# A nanobody against a Phascolarctobacterium helix-turn-helix protein

The target is a helix-turn-helix domain-containing protein from Phascolarctobacterium, possibly just one domain of it. The site is mostly helical, with short loops, and mixes charged and hydrophobic side chains. All structures here are predictions, and every statement about binding is computed from them rather than measured.

Target sequence: MDNLKERQRIGDTIRKARKENKITQKDLSDALKIRQDVISDYENGKIKVIPFEKRVKLAEILNVPLSDLLYSDEIMEKVREELGINYLNKEYDSLDALAIELEADFKNIDSAEKLEAVKAKFEAFEKKRLELEKGVAMLHELLEEITKKAEELKKAELIQHNN

Starting nanobody (VHH, 123 residues): QVQLVESGGGLVQAGGSLRLSCAASGSISNINRKGWYRQAPGKERELVAAITSGGYIIYADSVKGRFTISRDNAKNTVYLQMNSLKPEDTAVYYCNFKTKRPAFSTKPADDYWGKGTPVTVSS

Folding the sequences together gives this model.
Amino acid sequence: MDNLKERQRIGDTIRKARKENKITQKDLSDALKIRQDVISDYENGKIKVIPFEKRVKLAEILNVPLSDLLYSDEIMEKVREELGINYLNKEYDSLDALAIELEADFKNIDSAEKLEAVKAKFEAFEKKRLELEKGVAMLHELLEEITKKAEELKKAELIQHNN
Amino acid sequence: QVQLVESGGGLVQAGGSLRLSCAASGSISNINRKGWYRQAPGKERELVAAITSGGYIIYADSVKGRFTISRDNAKNTVYLQMNSLKPEDTAVYYCNFKTKRPAFSTKPADDYWGKGTPVTVSS
């Protein structure tokens, strides 16, 4: 979607971050290997869509969160990526497999050697469970930050619309 | 606790060269950029050179063409080759590592600083 106010928001973000880093448009031009007038056009909102690869490079050089340079229709795709949902599903499957093995091994303890093997496997299960707890905690923290950013973008969009 | 350790500073005559090194004492993940700052007596600390994780390099205008920043990612080390040194390059040089801000972060990046290495360029 072409939105003049979004182009201006992203351009202002680039300009502000560049000035905070105390670098010139020429410095950005040299670092990105693109013409300085293209940098100026980005900052002035003259480009309909700044290419995603250029925005990733800009976020890196200016050290801004990539979300500050996202268009509204890109946010959900990036949220799915950052949450790592497929990774968590895989880790839960692994934990379930360990639990099944432990149940079977427990029924077959008939020696000190087998008892020590069951203890070691239980320790591995507990370690993975704790790592997943930490991953879920990180997910909650990330979701909180995403919510704040979405509210900031929505508030800025409403203000620009009423002006 | 990660610390940055600089080496390679000292006294050199104008026109000479020095090579600064900076290594991290531990593992730091998610580094956005590594760089060098300097502070002369009575002046503000200023950026000299920086290199990002993607390989983008920024130099202060006053050092372009004379200084070269480089890195060794396997050793977690950043270097500053300083050629054609001038008396106005006299300063304490600080190594800086800055972490990457996650895509949706509202928190500032973490900064890691060395204690500094003095460089004196005599005329």

Numbering runs sequentially along each chain and follows no antibody scheme. In the starting model, the binder's CDR1 loop reaches target N21, E60 and N63, while CDR2 lies against target I23, K57, E60 and I61. CDR3 extends past target P65 to a helical patch that includes I75, V79 and I146. Each mutant is built from the current lead, the best binder so far, and compared with it.

## The CDR3 and CDR2 surfaces

F104D is predicted to leave affinity for the target about as it is. Binder F104, in CDR3, rests against target S67, I75, K78, V79, E82 and I146, whereas aspartate only grazes target E152. The backbone of binder R101 gains a hydrogen bond to target N63, but the contacts do not explain why losing so much packing costs so little. The starting design remains the current lead.

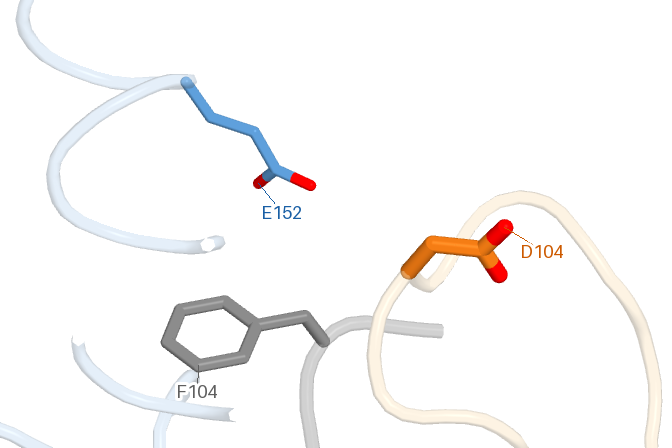
F104D near target E152, with the old binder laid onto the new pose, the old side chain in gray, the new one in orange and the target in blue. The close-ups each come from a single predicted structure, whose polar contacts are dashed; the discussion ignores those that don't recur across predictions.

There is reason to expect that R101M makes binding weaker. Binder R101, also in CDR3, lies along target loop residues N63 and P65, and with methionine the binder cannot be placed reliably. Methionine is long but uncharged, so arginine's polar end may matter at this partly polar surface. R101 stays.

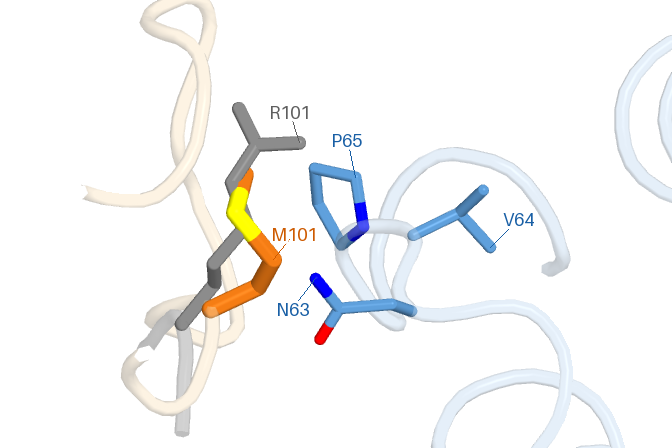
R101M beside target N63, V64 and P65.

Bearing Y56L, the binder is predicted to bind more strongly. The CDR2 tyrosine contacts target K57, E60 and I61. Leucine keeps these partners and adds target L32, while binder I58 gains contact with target A31. A smaller, branched side chain probably settles more closely among these helical residues. This mutant becomes the current lead.

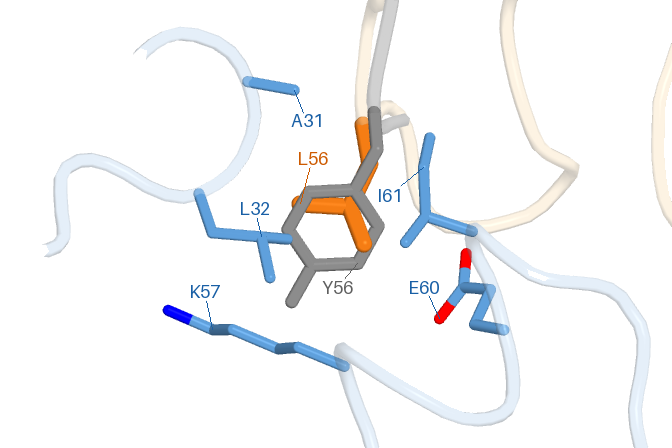
Y56L among target A31, L32, K57, E60 and I61.

After S105Y, the binder is expected to show a large loss in affinity relative to the current lead. Binder S105, in CDR3, only brushes target P65 and E145, yet the tyrosine mutant has no dependable binding pose. A position that makes little contact may still lack room for an aromatic ring. Serine is retained.

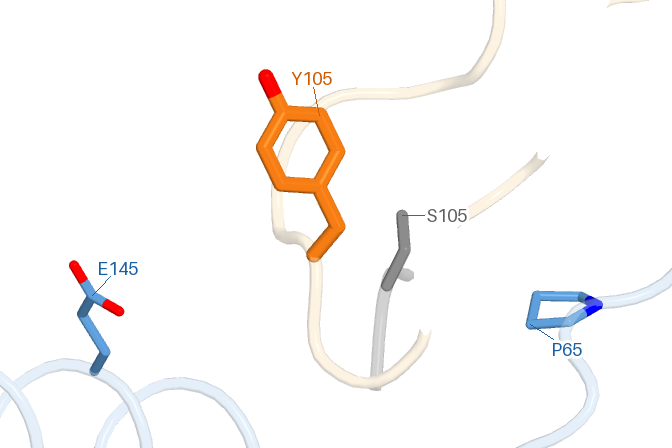
S105Y with target P65 and E145.

Once S53N+T106R is in the sequence, predicted affinity is much lower. Binder S53, in CDR2, makes only marginal contact with target E60. Binder T106, in CDR3, leans on target K148 and hydrogen-bonds through its backbone to target E145. The mutant's placement is uncertain. Arginine beside a lysine could bring repulsion or crowding, but neither mutation can be blamed individually, and both are dropped.

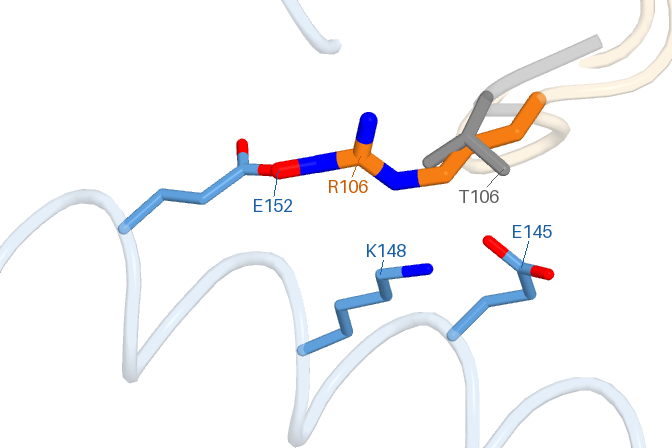
T106R with target E145, K148 and E152.

## Around target E60, I23 and N63

G54D improves predicted affinity. The CDR2 glycine makes a backbone hydrogen bond to target E60, and aspartate instead presses against that residue, bringing like charges together. In the binder's framework, Y37 gains a hydrogen bond to the backbone of target N21 and contact with target K22, and L47 meets target I23. Binder L56 loses contact with target E60, and binder F104 loses a backbone hydrogen bond to target S67. The local charges look unfavorable, so the benefit may come from a shift that engages the framework. G54D joins Y56L in the current lead.

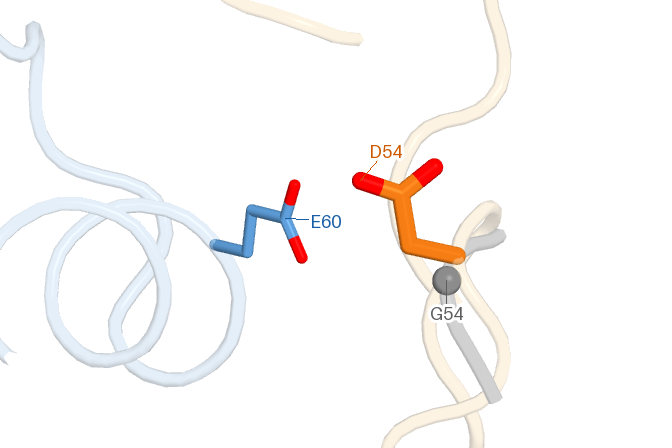
G54D next to target E60.

I58V can be expected to make binding weaker. Binder I58, in CDR2, spans target I23, D27 and A31. Valine, one carbon smaller, no longer reaches target I23, and binder A103 also loses contact with target E82. Isoleucine's extra hydrophobic reach appears useful, and it is kept.

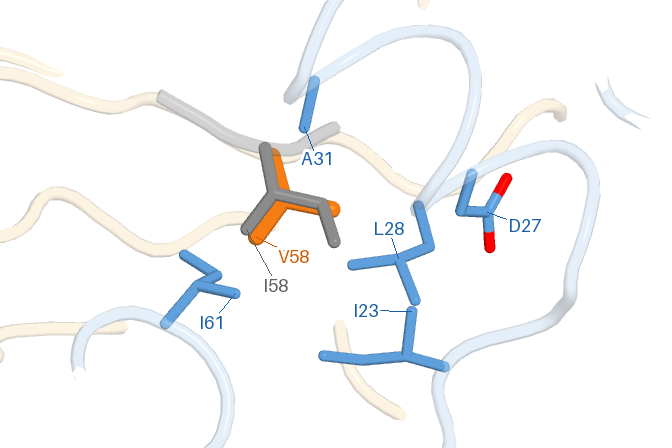
I58V among target I23, D27, L28, A31 and I61.

With K98D, the modelled binder holds the target less strongly. Binder K98, early in CDR3, rests against target N63, and aspartate exchanges that packing for a hydrogen bond to the same residue. The bond may not repay the shorter side chain and reversed charge, although the contacts do not settle the cause. The current lead is unchanged.

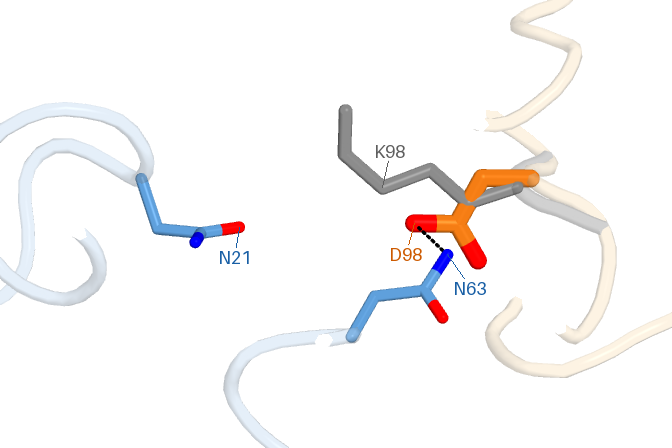
K98D with target N21 and N63.

## Binder positions 52 and 104 and the surrounding hydrogen bonds

T52I+F104L brings a large predicted loss in affinity against the current lead. Binder T52, in CDR2, touches target E60 and I61, and isoleucine keeps only I61. Leucine at binder 104 retains target K78, V79 and E82 but gives up S67, I75 and I146.

Elsewhere, binder N32 trades its hydrogen bond to target N63 for simple contact, and binder Y37 leaves target N21 and K22. New hydrogen bonds from binder S53 to target E60 and from the binder R101 backbone to target N63 apparently do not compensate. Either mutation could be responsible, and neither is kept.

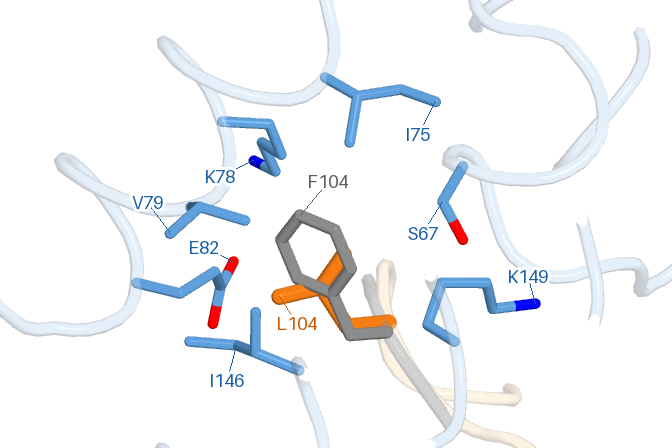
F104L among target S67, I75, K78, V79, E82, I146 and K149.

With T52N in the sequence, computed affinity is far lower. Asparagine forms a hydrogen bond to the backbone of target I61 but loses threonine's packing against target E60 and I61. Again binder N32 touches target N63 without bonding to it, and binder Y37 loses target N21 and K22. A more polar side chain may seat CDR2 poorly and disturb contacts beyond it. T52 stays.

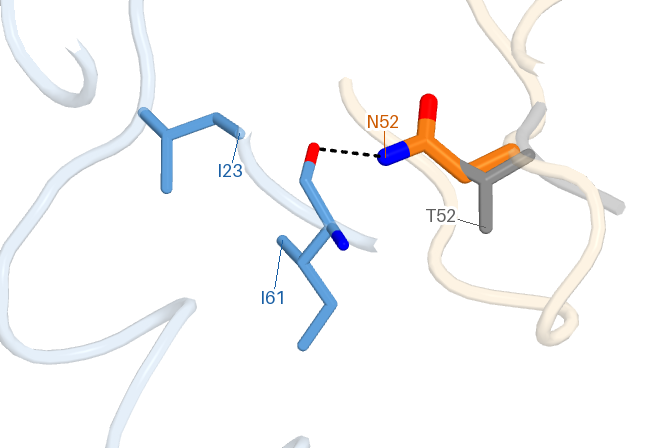
T52N near target I23 and I61, with the old binder laid onto the new pose.

F104Y sharply weakens predicted affinity. Of phenylalanine's partners on the helical patch, tyrosine keeps only target S67. Binder R101 and A103 lose their respective packing against target N63 and E82, and binder T106 loses a hydrogen bond to target E145. In return, binder D54 gains a backbone hydrogen bond to target E60, and binder D61 touches target K26. The added hydroxyl may be hard to accommodate among hydrophobic residues, displacing CDR3. The mutant is set aside.

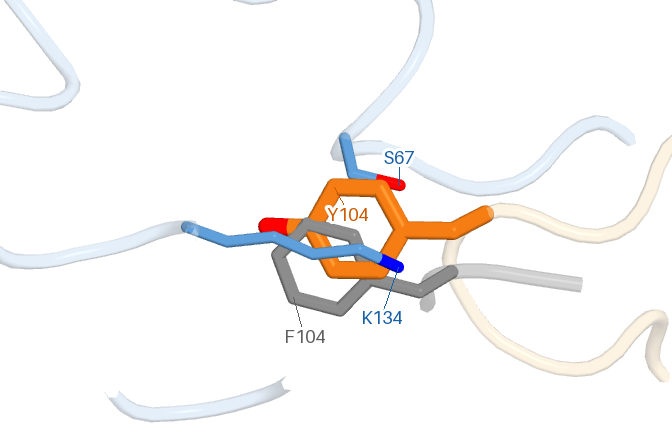
F104Y with target S67 and K134, the old binder laid onto the new pose.

There is reason to expect much weaker binding from N32P. Binder N32, in CDR1, hydrogen-bonds to target N63 and to the backbone of target E60. Proline's side chain can make neither bond and also restricts the loop's shape. Either effect could explain why no convincing pose emerges, and asparagine is retained.

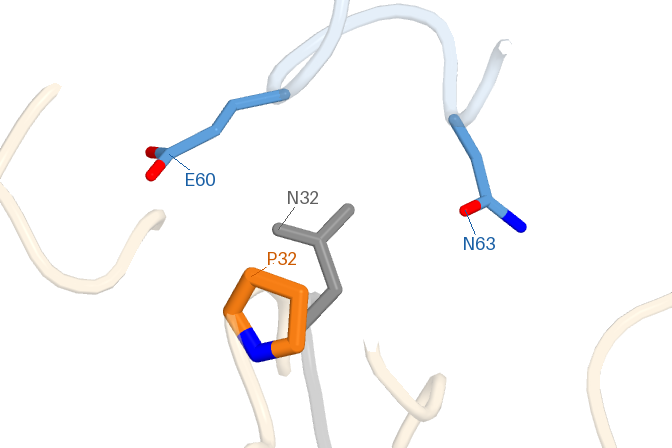
N32P beside target E60 and N63.

Bearing F104D, this time alongside Y56L+G54D, the binder is predicted to bind far less strongly. Aspartate gives up the whole helical patch and finds no lasting contact. Binder A103 loses its backbone hydrogen bonding to target S67, and binder R101 no longer rests against target N63. The same mutation is roughly neutral in the starting design, which suggests that the value of the phenyl ring depends on the rest of the interface. The current lead keeps F104.

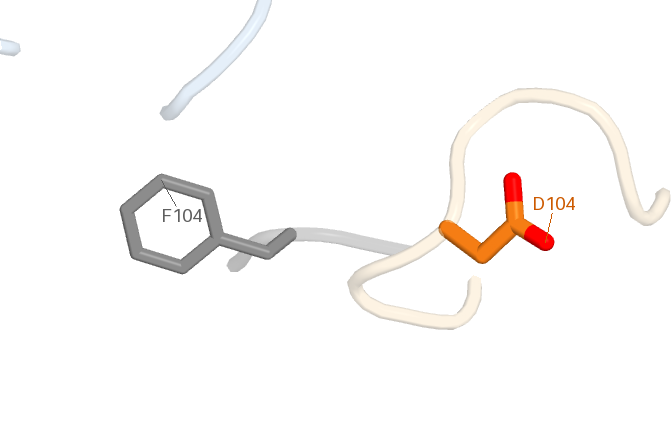
F104D with the old binder laid onto the new pose and no target residue close enough to draw.

After T52I+T106R, the expected result is a large loss in affinity. In the current lead, binder T52 contacts target E60 and I61, while binder T106 hydrogen-bonds to target E145 and lies against target K148, K149 and E152. The mutant cannot be positioned with confidence. Each mutation has appeared in another unfavorable pair, but neither is tested alone, so their separate costs are unknown. Both are discarded.

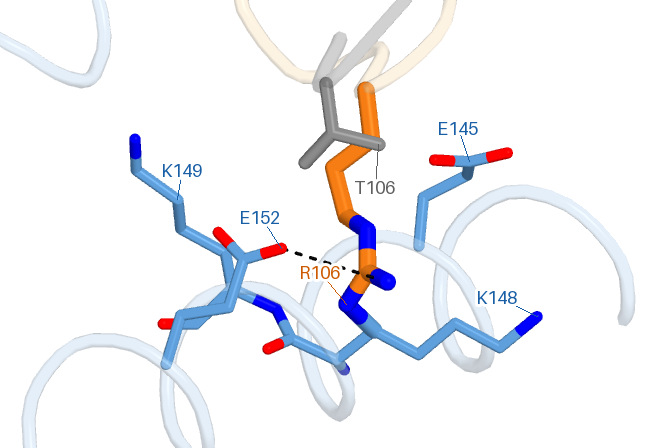
T106R among target E145, K148, K149 and E152.

## The target's I61 surface and helical patch

Once T52W is in place, predicted affinity is about unchanged. Tryptophan keeps contact with target I61, reaches target I23 and hydrogen-bonds to the backbone of target E60 and I61. Binder L56 gains target A31, and binder R101 bonds to the backbone of target N63. Against this, binder R33 loses its bond to the backbone of target I61, binder L47 leaves target I23, and binder D54 stops pressing on target E60. Gains and losses seem to cancel, so bulk alone is no obstacle here. The current lead keeps threonine.

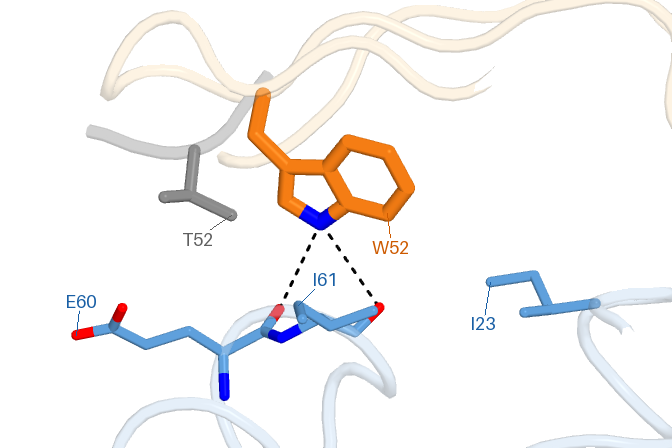
T52W with target I23, E60 and I61.

R33F+S53E is computed to improve affinity. Binder R33, in CDR1, hydrogen-bonds to target N21 and the backbone of target I61, whereas phenylalanine merely skims I61. Binder S53 has no stable contact, and glutamate only just reaches target E60. Elsewhere, binder K98 gains a hydrogen bond to target N21, while target E60 regains a backbone hydrogen bond from binder position 54 and contact with binder L56. The benefit may therefore be indirect, and it cannot be assigned to either mutation. Both enter the current lead.

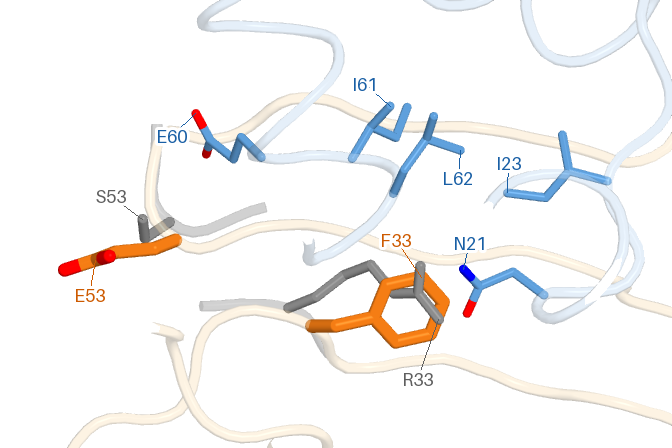
R33F+S53E with target N21, I23, E60, I61 and L62.

F104L is expected to make binding much weaker. Binder F104 now contacts target S67, I75, K78, V79, E82, I146 and K149, and the leucine mutant yields no trustworthy pose. In this background hydrophobicity alone seems insufficient, and the ring's size and flat shape probably matter. F104 stays.

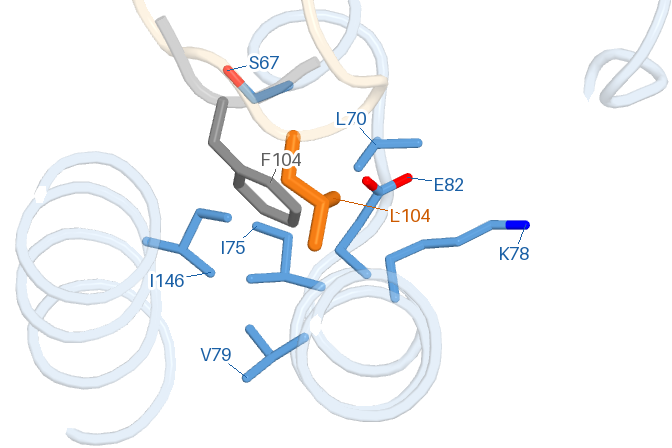
F104L among target S67, L70, I75, K78, V79, E82 and I146.

## The whole interface

The best design carries R33F+S53E+G54D+Y56L. It is predicted to bind far better than the starting nanobody, with moderate confidence in the modelled interface.

Final sequence: QVQLVESGGGLVQAGGSLRLSCAASGSISNINFKGWYRQAPGKERELVAAITEDGLIIYADSVKGRFTISRDNAKNTVYLQMNSLKPEDTAVYYCNFKTKRPAFSTKPADDYWGKGTPVTVSS

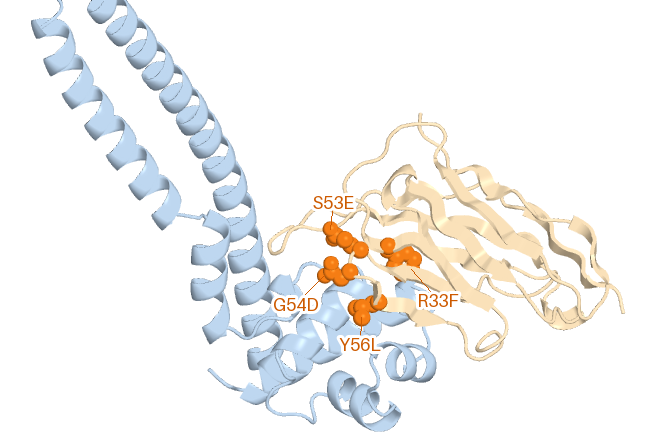
The final complex, with the target in pale blue, the binder in pale orange and the side chains that differ from the start as orange spheres.

On the target's helical patch, the predictions favor phenylalanine at binder 104. Aspartate is tolerated in the starting design, but aspartate, tyrosine and leucine each carry a large predicted cost in later leads. Nearby, the models favor keeping binder K98, R101 and a small residue at 105, along with the hydrogen bonds from binder A103 to target S67 and from binder T106 to target E145.

Around target I23, E60 and I61, they favor close aliphatic packing from binder L56 and I58, and threonine or tryptophan over asparagine at binder 52. Binder N32 supplies hydrogen bonds that proline cannot, and framework residues Y37 and L47 extend the interface. Binder D54 and the F33/E53 pair are favored despite the nearby negative charge of target E60, possibly through contacts made elsewhere. The predictions argue against shortening binder I58, adding an aromatic ring at binder 105, and trading established packing for an isolated hydrogen bond.